Designing an antibody Fv against an HTH cro/C1-type protein

The target was a bacterial HTH cro/C1-type domain-containing protein.

Target sequence: MDDQLILKNRLKAARAEKNLSQGALAELVGVSRQTISSIETGQFNPTAKLALVLCIALDKKFEDLFYFEDEET

Starting Fv, with heavy and light chains each numbered sequentially: VH: EVQLVESGGGLVQPGRSLRLSCAASGFTFDDHTMNWVRQAPGKGLEWVSGINADGDRISYADSVQGRFTISRDNGKNSLYLQMNSLRAEDTALYFCAKTNGEDGSLLALDVWGQGTMVTVSS VL: QSELTQPRSVSGSPGQSVTISCTGSSSNNKYMIFNHWYQQHPGKAPKLLISGLDERLSGVPDRFSGSKSGNTASLTISGLQAEDEADYYCQSYDISKSQIVFGTGTDVTVL

Computed backbone of the complex, before any changes:
């Protein structure tokens, strides 16, 4: 793999499980709503700290919330 | 230096109103969720209300819902609490507190004022 | 309704360890994103000791540590000193009500 690694996430689904809006999650983790939206759409990769905080807030293991795009089986 | 200074406390009769203010300095006020926390004499901490940075998301403790109104003026770096229909059980020291401004604050309250005392008594 | 239960008091001799528990009610999607810990000396405002990311704040001695297991968070004070005599509060967040919740508070006495 090279600089073409694409980080994906299940943030929208995980947030919906907790009944949280983008704005509510943003407040909880200390960022703007636009930051949450940008992460969900793949326009912005979170910092390692923010990614870990999101996992804690949503009660998810890191590998269950963030992963790299790989070829299907 | 980060500072929060509360004012507006006093002695009032039940059923009356008071308005508390909190003046903030030393940080970017409009980047933080702000909170009011109270402590009755000899008792524990009770969260009262919170308001996000933009002022469009507000929450209240069940005990004050419908009687208290939190607001902020980001142009004046100020937080407010309008307290209506005051009861004896609202007697407490009222603290203004800010969330930690780093990514992933998780609503930790890293800076507190010294509080303003509200006494509700006949 | 939303409640974080702490022991009313704990005590220890200088140099010993004490542990303060903070337990939330068991419920789906109710609590338990983090536990922050606060120290309050008499007549003073509360002071944030430990954030839920297990980070001690600047100037907080490393004898203060936090941990979490299931629905219970714990604050441990090792090497207890006279200045540690204070009230201690945990804090979490009730997701269903969008409310900050403080624990009932624990009075730590140094014998």
């Amino acid at each position: 793999m090279d600089d073409q690694l694409i980080l994906k996430n299940r943030l929208k689904a995980a947030r919906a499980e907790k009944n949280l809006s983008q704005g509510a999650l943003a407040e909880l983790v200390g960022v703007s709503r636009q930051t949450i939206s940008s992460i969900e759409t793949g326009q912005f990769n979170p910092t390692a700290k923010l990614a870990l905080v999101l996992c804690i807030a949503l009660d998810k293991k890191f590998e269950d919330l963030f992963y790299f795009e790989d070829e299907e089986t | 230096e980060v500072q929060l200074v509360e004012s507006g406390g006093g002695l009032v009769q039940p059923g009356r109103s008071l308005r508390l203010s909190c003046a903030a300095s030393g940080f970017t006020f409009d980047d933080h969720t702000m909170n009011w926390v109270r402590q009755a004499p000899g008792k524990g901490l009770e969260w009262v209300s919170g308001i996000n940075a933009d002022g469009d998301r507000i929450s209240y403790a069940d005990s004050v819902q419908g009687r208290f109104t939190i607001s902020r003026d980001n142009g004046k770096n100020s937080l407010y609490l309008q307290m209506n229909s005051l009861r004896a059980e609202d007697t407490a020291l009222y603290f203004c507190a800010k969330t930690n401004g780093e990514d992933g604050s998780l609503l930790a309250l890293d800076v507190w004022g010294q509080g303003t005392m509200v006494t509700v008594s006949s | 309704q939303s409640e974080l239960t702490q022991p009313r008091s704990v005590s220890g001799s200088p140099g010993q360890s004490v542990t303060i528990s903070c337990t939330g009610s068991s419920s789906n999607n109710k609590y338990m994103i983090f536990n922050h810990w606060y120290q309050q000396h008499p007549g003073k405002a509360p002071k944030l000791l430990i954030s839920g990311l297990d980070e001690r704040l600047s100037g907080v001695p490393d004898r203060f540590s936090g941990s979490k297991s299931g629905n219970t968070a714990s604050l441990t004070i090792s090497g207890l000193q006279a200045e540690d005599e204070a009230d201690y509060y945990c804090q979490s967040y009730d997701i269903s009500k969008s409310q900050i919740v403080f624990g009932t508070g624990t009075d730590v006495t140094v014998l």

All structures and effects of sequence changes were computed predictions, not measurements.

The first mutant had histidine in place of heavy Asn52, methionine in place of heavy Ser105, isoleucine in place of heavy Leu106 and leucine in place of light Ile33. With these installed, it was predicted to be an inferior binder. Leu106, in CDR-H3, had made a backbone hydrogen bond to target Leu28 and rested against target Val53. A beta-branched residue may have fitted poorly there, but no reliable pose emerged to check.

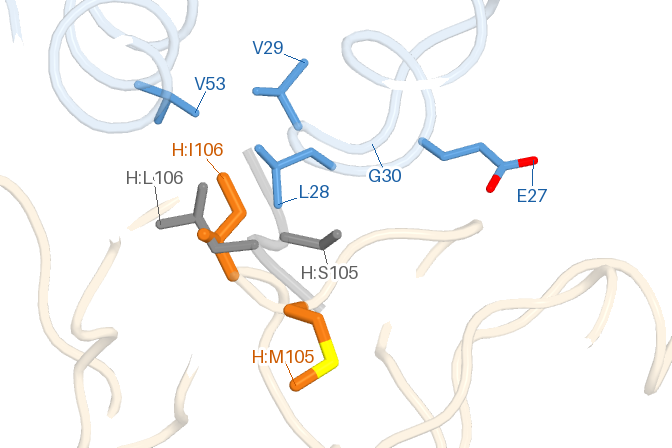
Heavy Leu106 to isoleucine and Ser105 to methionine near target Leu28, Val29 and Val53, with old side chains gray, new ones orange and target residues blue. Each close-up shows one of several predicted models, with close polar atoms joined by dashes; some don't hold up in repeat predictions, and the text doesn't count them.

With glutamate in place of heavy Thr33, isoleucine in place of heavy Leu106, leucine in place of light Asn29 and valine in place of light Ile33, the Fv was expected to associate less readily than the parent, the best design so far. Its placement was uncertain. Thr33 had hydrogen-bonded to target Glu27, which a glutamate might repel.

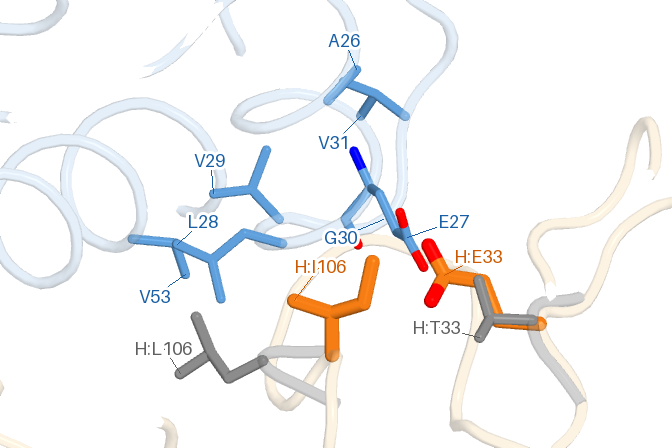
Heavy Leu106 to isoleucine and Thr33 to glutamate, overlaid on the parent's pose near target Glu27 and Val53.

Leucine in place of heavy Ser105, phenylalanine in place of heavy Leu107 and isoleucine in place of light Phe34 were together predicted to be detrimental. Leu107 had lain against target Glu27 and Leu28, and Phe34 against target Ile56. A rigid ring at 107 may have been awkward, though the complex could not be modelled confidently.

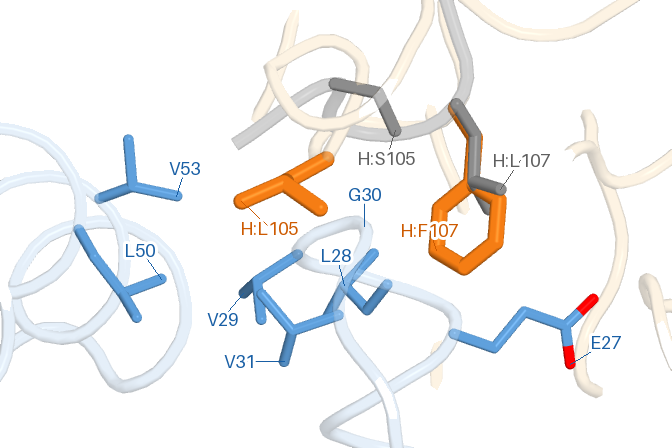
Heavy Ser105 to leucine and Leu107 to phenylalanine, overlaid on the parent's pose along target Glu27 to Val31.

Arginine in place of heavy Leu107, with light-chain lysine in place of Ile33, proline in place of Phe34 and aspartate in place of Glu55, made predicted binding worse. No convincing pose was found. Ile33 and Phe34 had covered target Ile56, and proline may have distorted their loop, CDR-L1.

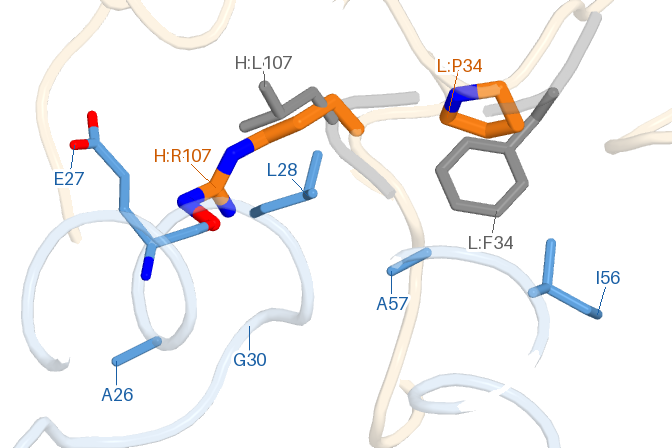
Heavy Leu107 to arginine and light Phe34 to proline, with target Glu27, Leu28, Ile56 and Ala57.

For glutamate in place of heavy Asp103, methionine in place of heavy Leu106 and asparagine in place of light Asp54, computed affinity was higher, and this mutant became the parent. Asp103 had only grazed the target, whereas the longer glutamate lay against its Val31 and Leu50. Met106 kept the backbone bond and spread across target Leu28, Val29, Val53 and Ala57. Asn54 made no lasting contact, so fuller hydrophobic packing by CDR-H3 seemed the likeliest explanation.

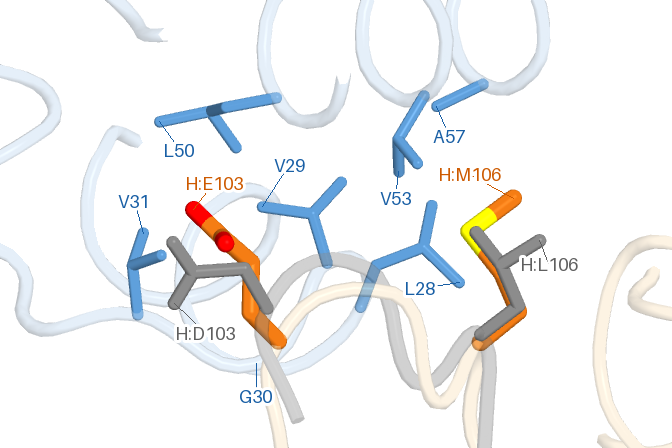
Heavy Leu106 to methionine and Asp103 to glutamate, with target Leu28, Val31, Leu50, Val53 and Ala57.

With lysine in place of heavy Gly101, methionine in place of heavy Leu107, isoleucine in place of light Tyr31 and leucine in place of light Phe34, the Fv was predicted to be a superior binder, and all four were kept. Leu34 reached target Ile56, which Phe34 had by then stopped touching steadily. Met107 preserved the leucine's contacts, while Lys101 and Ile31 had no regular partner. Elsewhere, heavy Glu103 gained a hydrogen bond to target Thr47 and light Glu55 a salt bridge to target Lys49, although some packing was lost. No single swap could be credited.

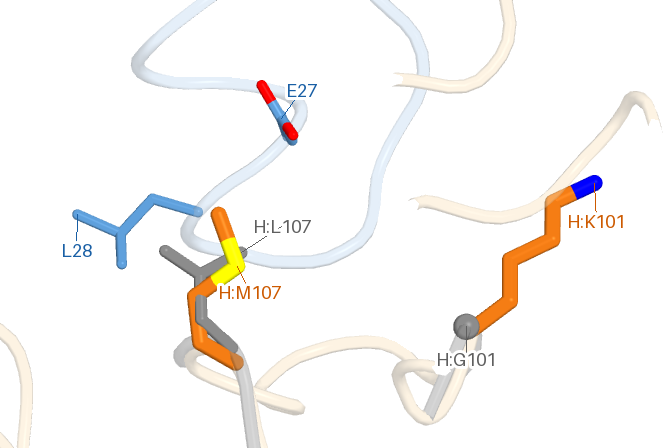
Heavy Leu107 to methionine and Gly101 to lysine, with target Glu27 and Leu28.

A mutant with leucine in place of heavy Met106, arginine in place of light Lys30 and aspartate in place of light Glu55 was expected to associate far less readily than the parent. Leu106 fell short of target Ala57, and the shorter Asp55 lost the bridge to target Lys49. Arg30 stayed off the interface, so reduced reach at the other positions was plausibly responsible.

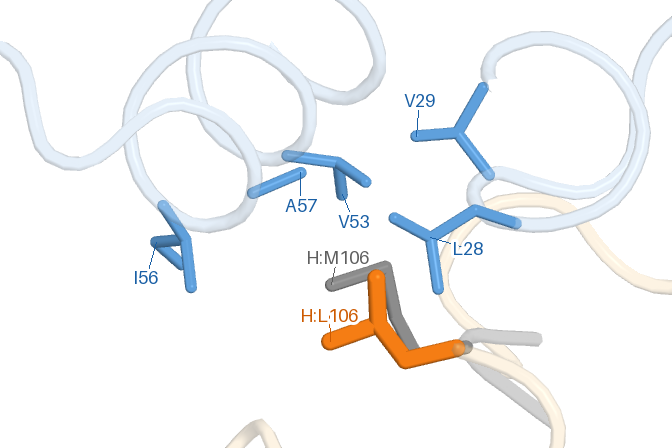
Heavy Met106 to leucine among target Leu28, Val29, Val53 and Ala57.

Lysine in place of heavy Arg57, threonine in place of heavy Glu102 and threonine in place of light Leu53 were predicted to be strongly detrimental. Arg57, in CDR-H2, had leaned on target Ala24 and paired with target Glu27; the other two had merely brushed the surface. Lysine kept the charge but perhaps missed the broad guanidinium's geometry, a guess in the absence of a dependable pose.

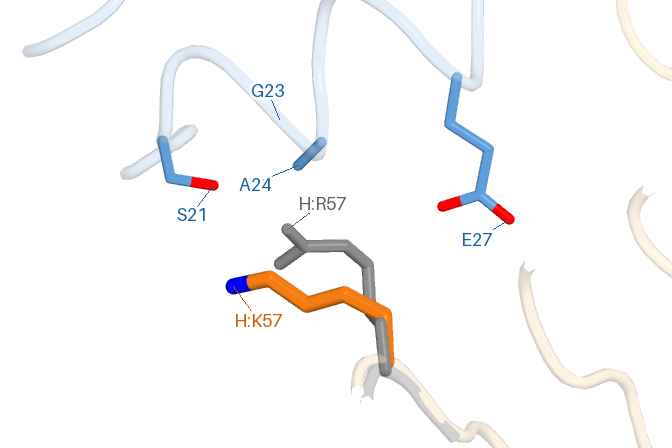
Heavy Arg57 to lysine, overlaid on the parent's pose near target Ala24 and Glu27.

Lysine in place of light Ile33 and valine in place of light Ile95 made modelled binding better, giving a new parent. Lys33 still lay against target Ile56, presumably through its aliphatic stem. Val95, in CDR-L3, kept target Leu20 and traded Leu28 for Lys18, while light Met32 settled on target Ala57. Polar links to target Thr47 and Lys49 disappeared, so the contacts explained the gain only partly.

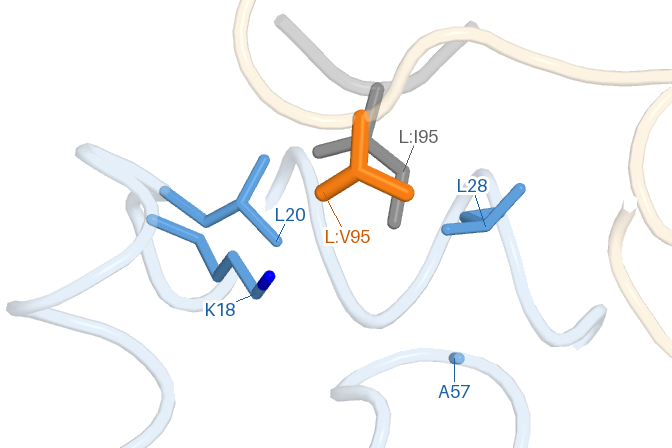
Light Ile95 to valine near target Lys18, Leu20 and Leu28.

For isoleucine in place of heavy Thr33, glutamate in place of heavy Gly104, methionine in place of light Tyr93 and phenylalanine in place of light Val95, computed affinity was far lower. Gly104 had bonded backbone to backbone with target Val29, an approach that a side chain might obstruct. Thr33's hydrogen bond and Tyr93's contact with target Leu28 were also at stake, and the uncertain pose left the cause open.

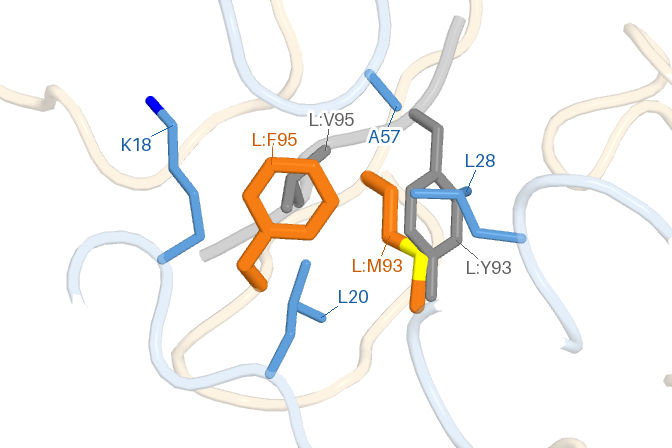
Light Val95 to phenylalanine and Tyr93 to methionine, with target Lys18, Leu20 and Leu28.

With aspartate in place of Ala53, valine in place of Thr99 and leucine in place of Asn100, all in the heavy chain, the Fv was predicted to be a superior binder and became the parent. None of these positions touched the target consistently, before or after. The contacts offered no explanation, though the swaps may have steadied the loops.

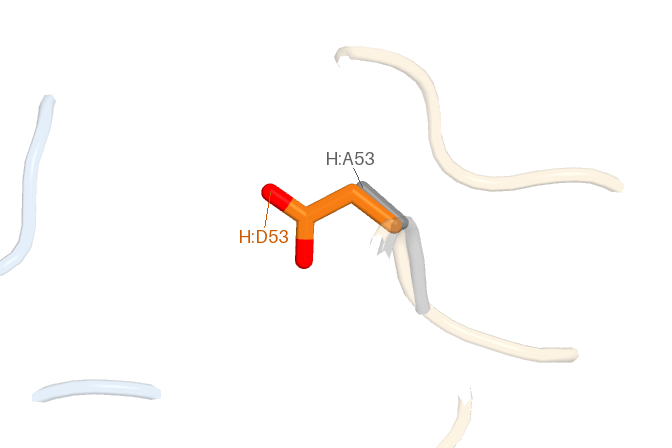
Heavy Ala53 to aspartate, with no target residue near enough to draw.

Given heavy-chain aspartate in place of Asn52, aspartate in place of Glu103 and leucine in place of Gly104, the Fv was expected to associate far less readily. Asp52 brought negative charge beside target Glu27, and Asp103 gave up the packing against target Val31 and Leu50. Leu104 reached target Lys49 and Val53 but lost the backbone bond to Val29. Any of these could have hurt.

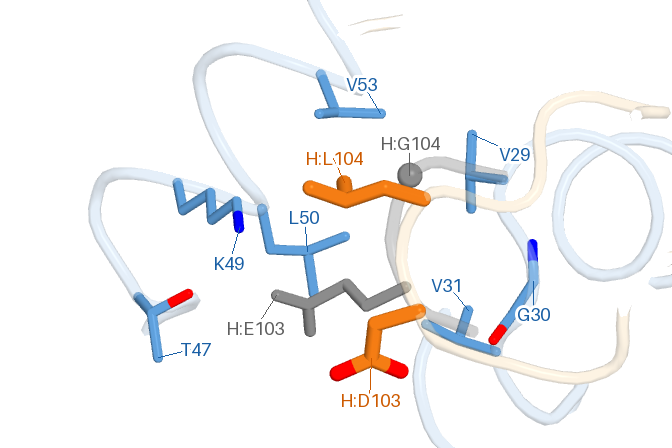
Heavy Glu103 to aspartate and Gly104 to leucine, with target Val29, Val31, Lys49, Leu50 and Val53.

Heavy-chain aspartate in place of both Glu102 and Glu103, with leucine in place of both heavy Met106 and light Val95, was predicted to be highly detrimental. Both aspartates formed salt bridges with target Lys49. However, position 103 let go of target Val31 and Leu50, 106 exchanged target Ala57 for Val53, and 95 lost target Leu20. The new charge pairs apparently could not repay the lost packing.

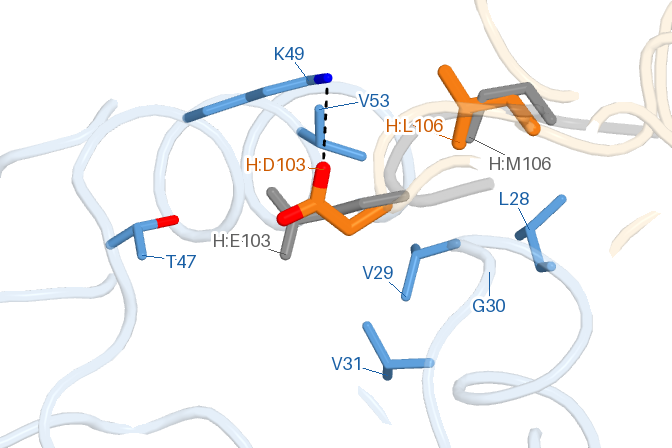
Heavy Met106 to leucine and Glu103 to aspartate, with target Leu28, Val29, Lys49 and Val53.

Threonine in place of heavy Ile58, arginine in place of heavy Met107, leucine in place of light Lys30 and arginine in place of light Gln99 made predicted binding worse. Of these, only Arg107 engaged the target, keeping the methionine's contacts and adding a salt bridge to Glu27, while heavy Thr33 stopped packing against that glutamate. Crowding or the cost of burying a charge may have outweighed the bridge.

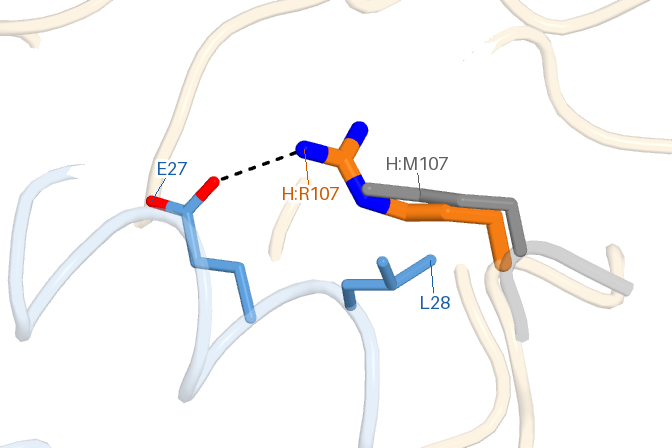
Heavy Met107 to arginine beside target Glu27 and Leu28.

For valine in place of heavy Thr33 and alanine in place of light Leu57, computed affinity was similar, and the parent was retained. Valine, shaped much like threonine, still rested on target Glu27 without the hydrogen bond, suggesting that the bond was dispensable. Light position 57 lay outside the interface.

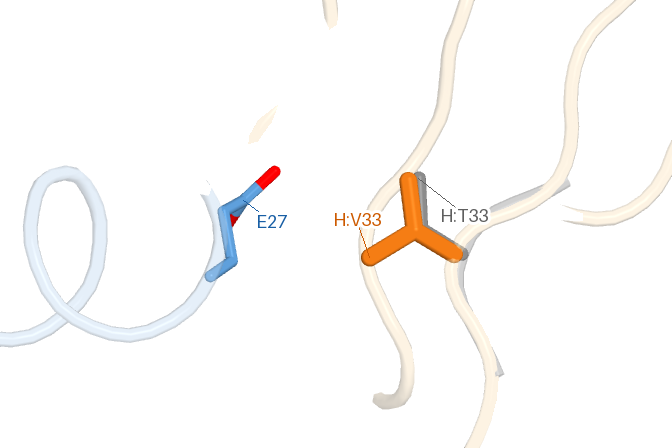
Heavy Thr33 to valine beside target Glu27.

With histidine in place of heavy Arg57, asparagine in place of heavy Glu102, glutamate in place of light Lys33 and aspartate in place of light Val95, the Fv was predicted to be a far inferior binder. It could not be placed reliably. Histidine, shorter and mostly neutral, probably could not replace arginine's bridge to target Glu27, and carboxylates would be poor partners for target Ile56 and Leu20.

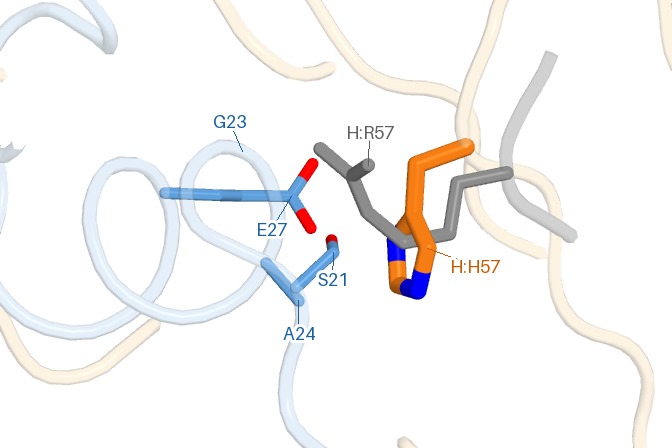
Heavy Arg57 to histidine near target Gly23, Ala24 and Glu27.

The best design was therefore the mutant that introduced heavy Asp53, Val99 and Leu100. It inherited heavy Lys101, Glu103, Met106 and Met107, and light Ile31, Lys33, Leu34, Asn54 and Val95. It was predicted to bind far better than the starting Fv, with moderate confidence in the interface.

Final sequence: VH: EVQLVESGGGLVQPGRSLRLSCAASGFTFDDHTMNWVRQAPGKGLEWVSGINDDGDRISYADSVQGRFTISRDNGKNSLYLQMNSLRAEDTALYFCAKVLKEEGSMMALDVWGQGTMVTVSS VL: QSELTQPRSVSGSPGQSVTISCTGSSSNNKIMKLNHWYQQHPGKAPKLLISGLNERLSGVPDRFSGSKSGNTASLTISGLQAEDEADYYCQSYDVSKSQIVFGTGTDVTVL

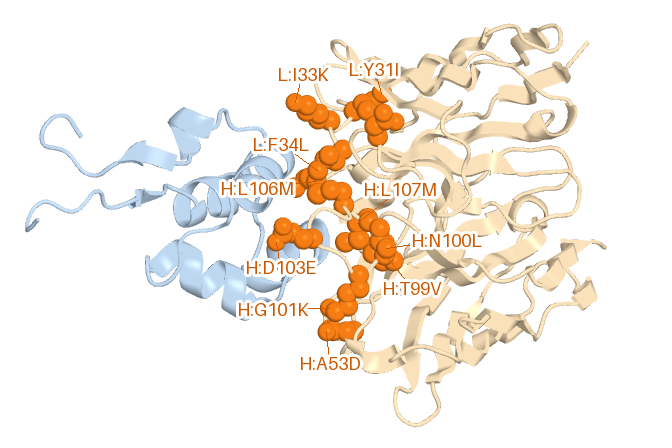
The final complex, with the target pale blue, the binder pale orange and side chains that differ from the start as orange spheres.

Taken together, the predictions favored a CDR-H3 whose backbone paired with target Leu28 and Val29, with glycine at heavy 104, flexible methionine at 106, a nonpolar chain such as methionine at 107 and glutamate's reach at 103. Target Glu27 was best served by heavy Arg57 and a small threonine or valine at heavy 33. On the light chain, they favored Met32, Lys33 and Leu34 over target Val53, Ile56 and Ala57, Tyr93 on target Leu28, and compact Val95 against target Lys18 and Leu20. They disfavored acids near target Glu27, large side chains at heavy 104, and salt bridges gained at the expense of packing. Because every mutant combined swaps, each preference remained an inference.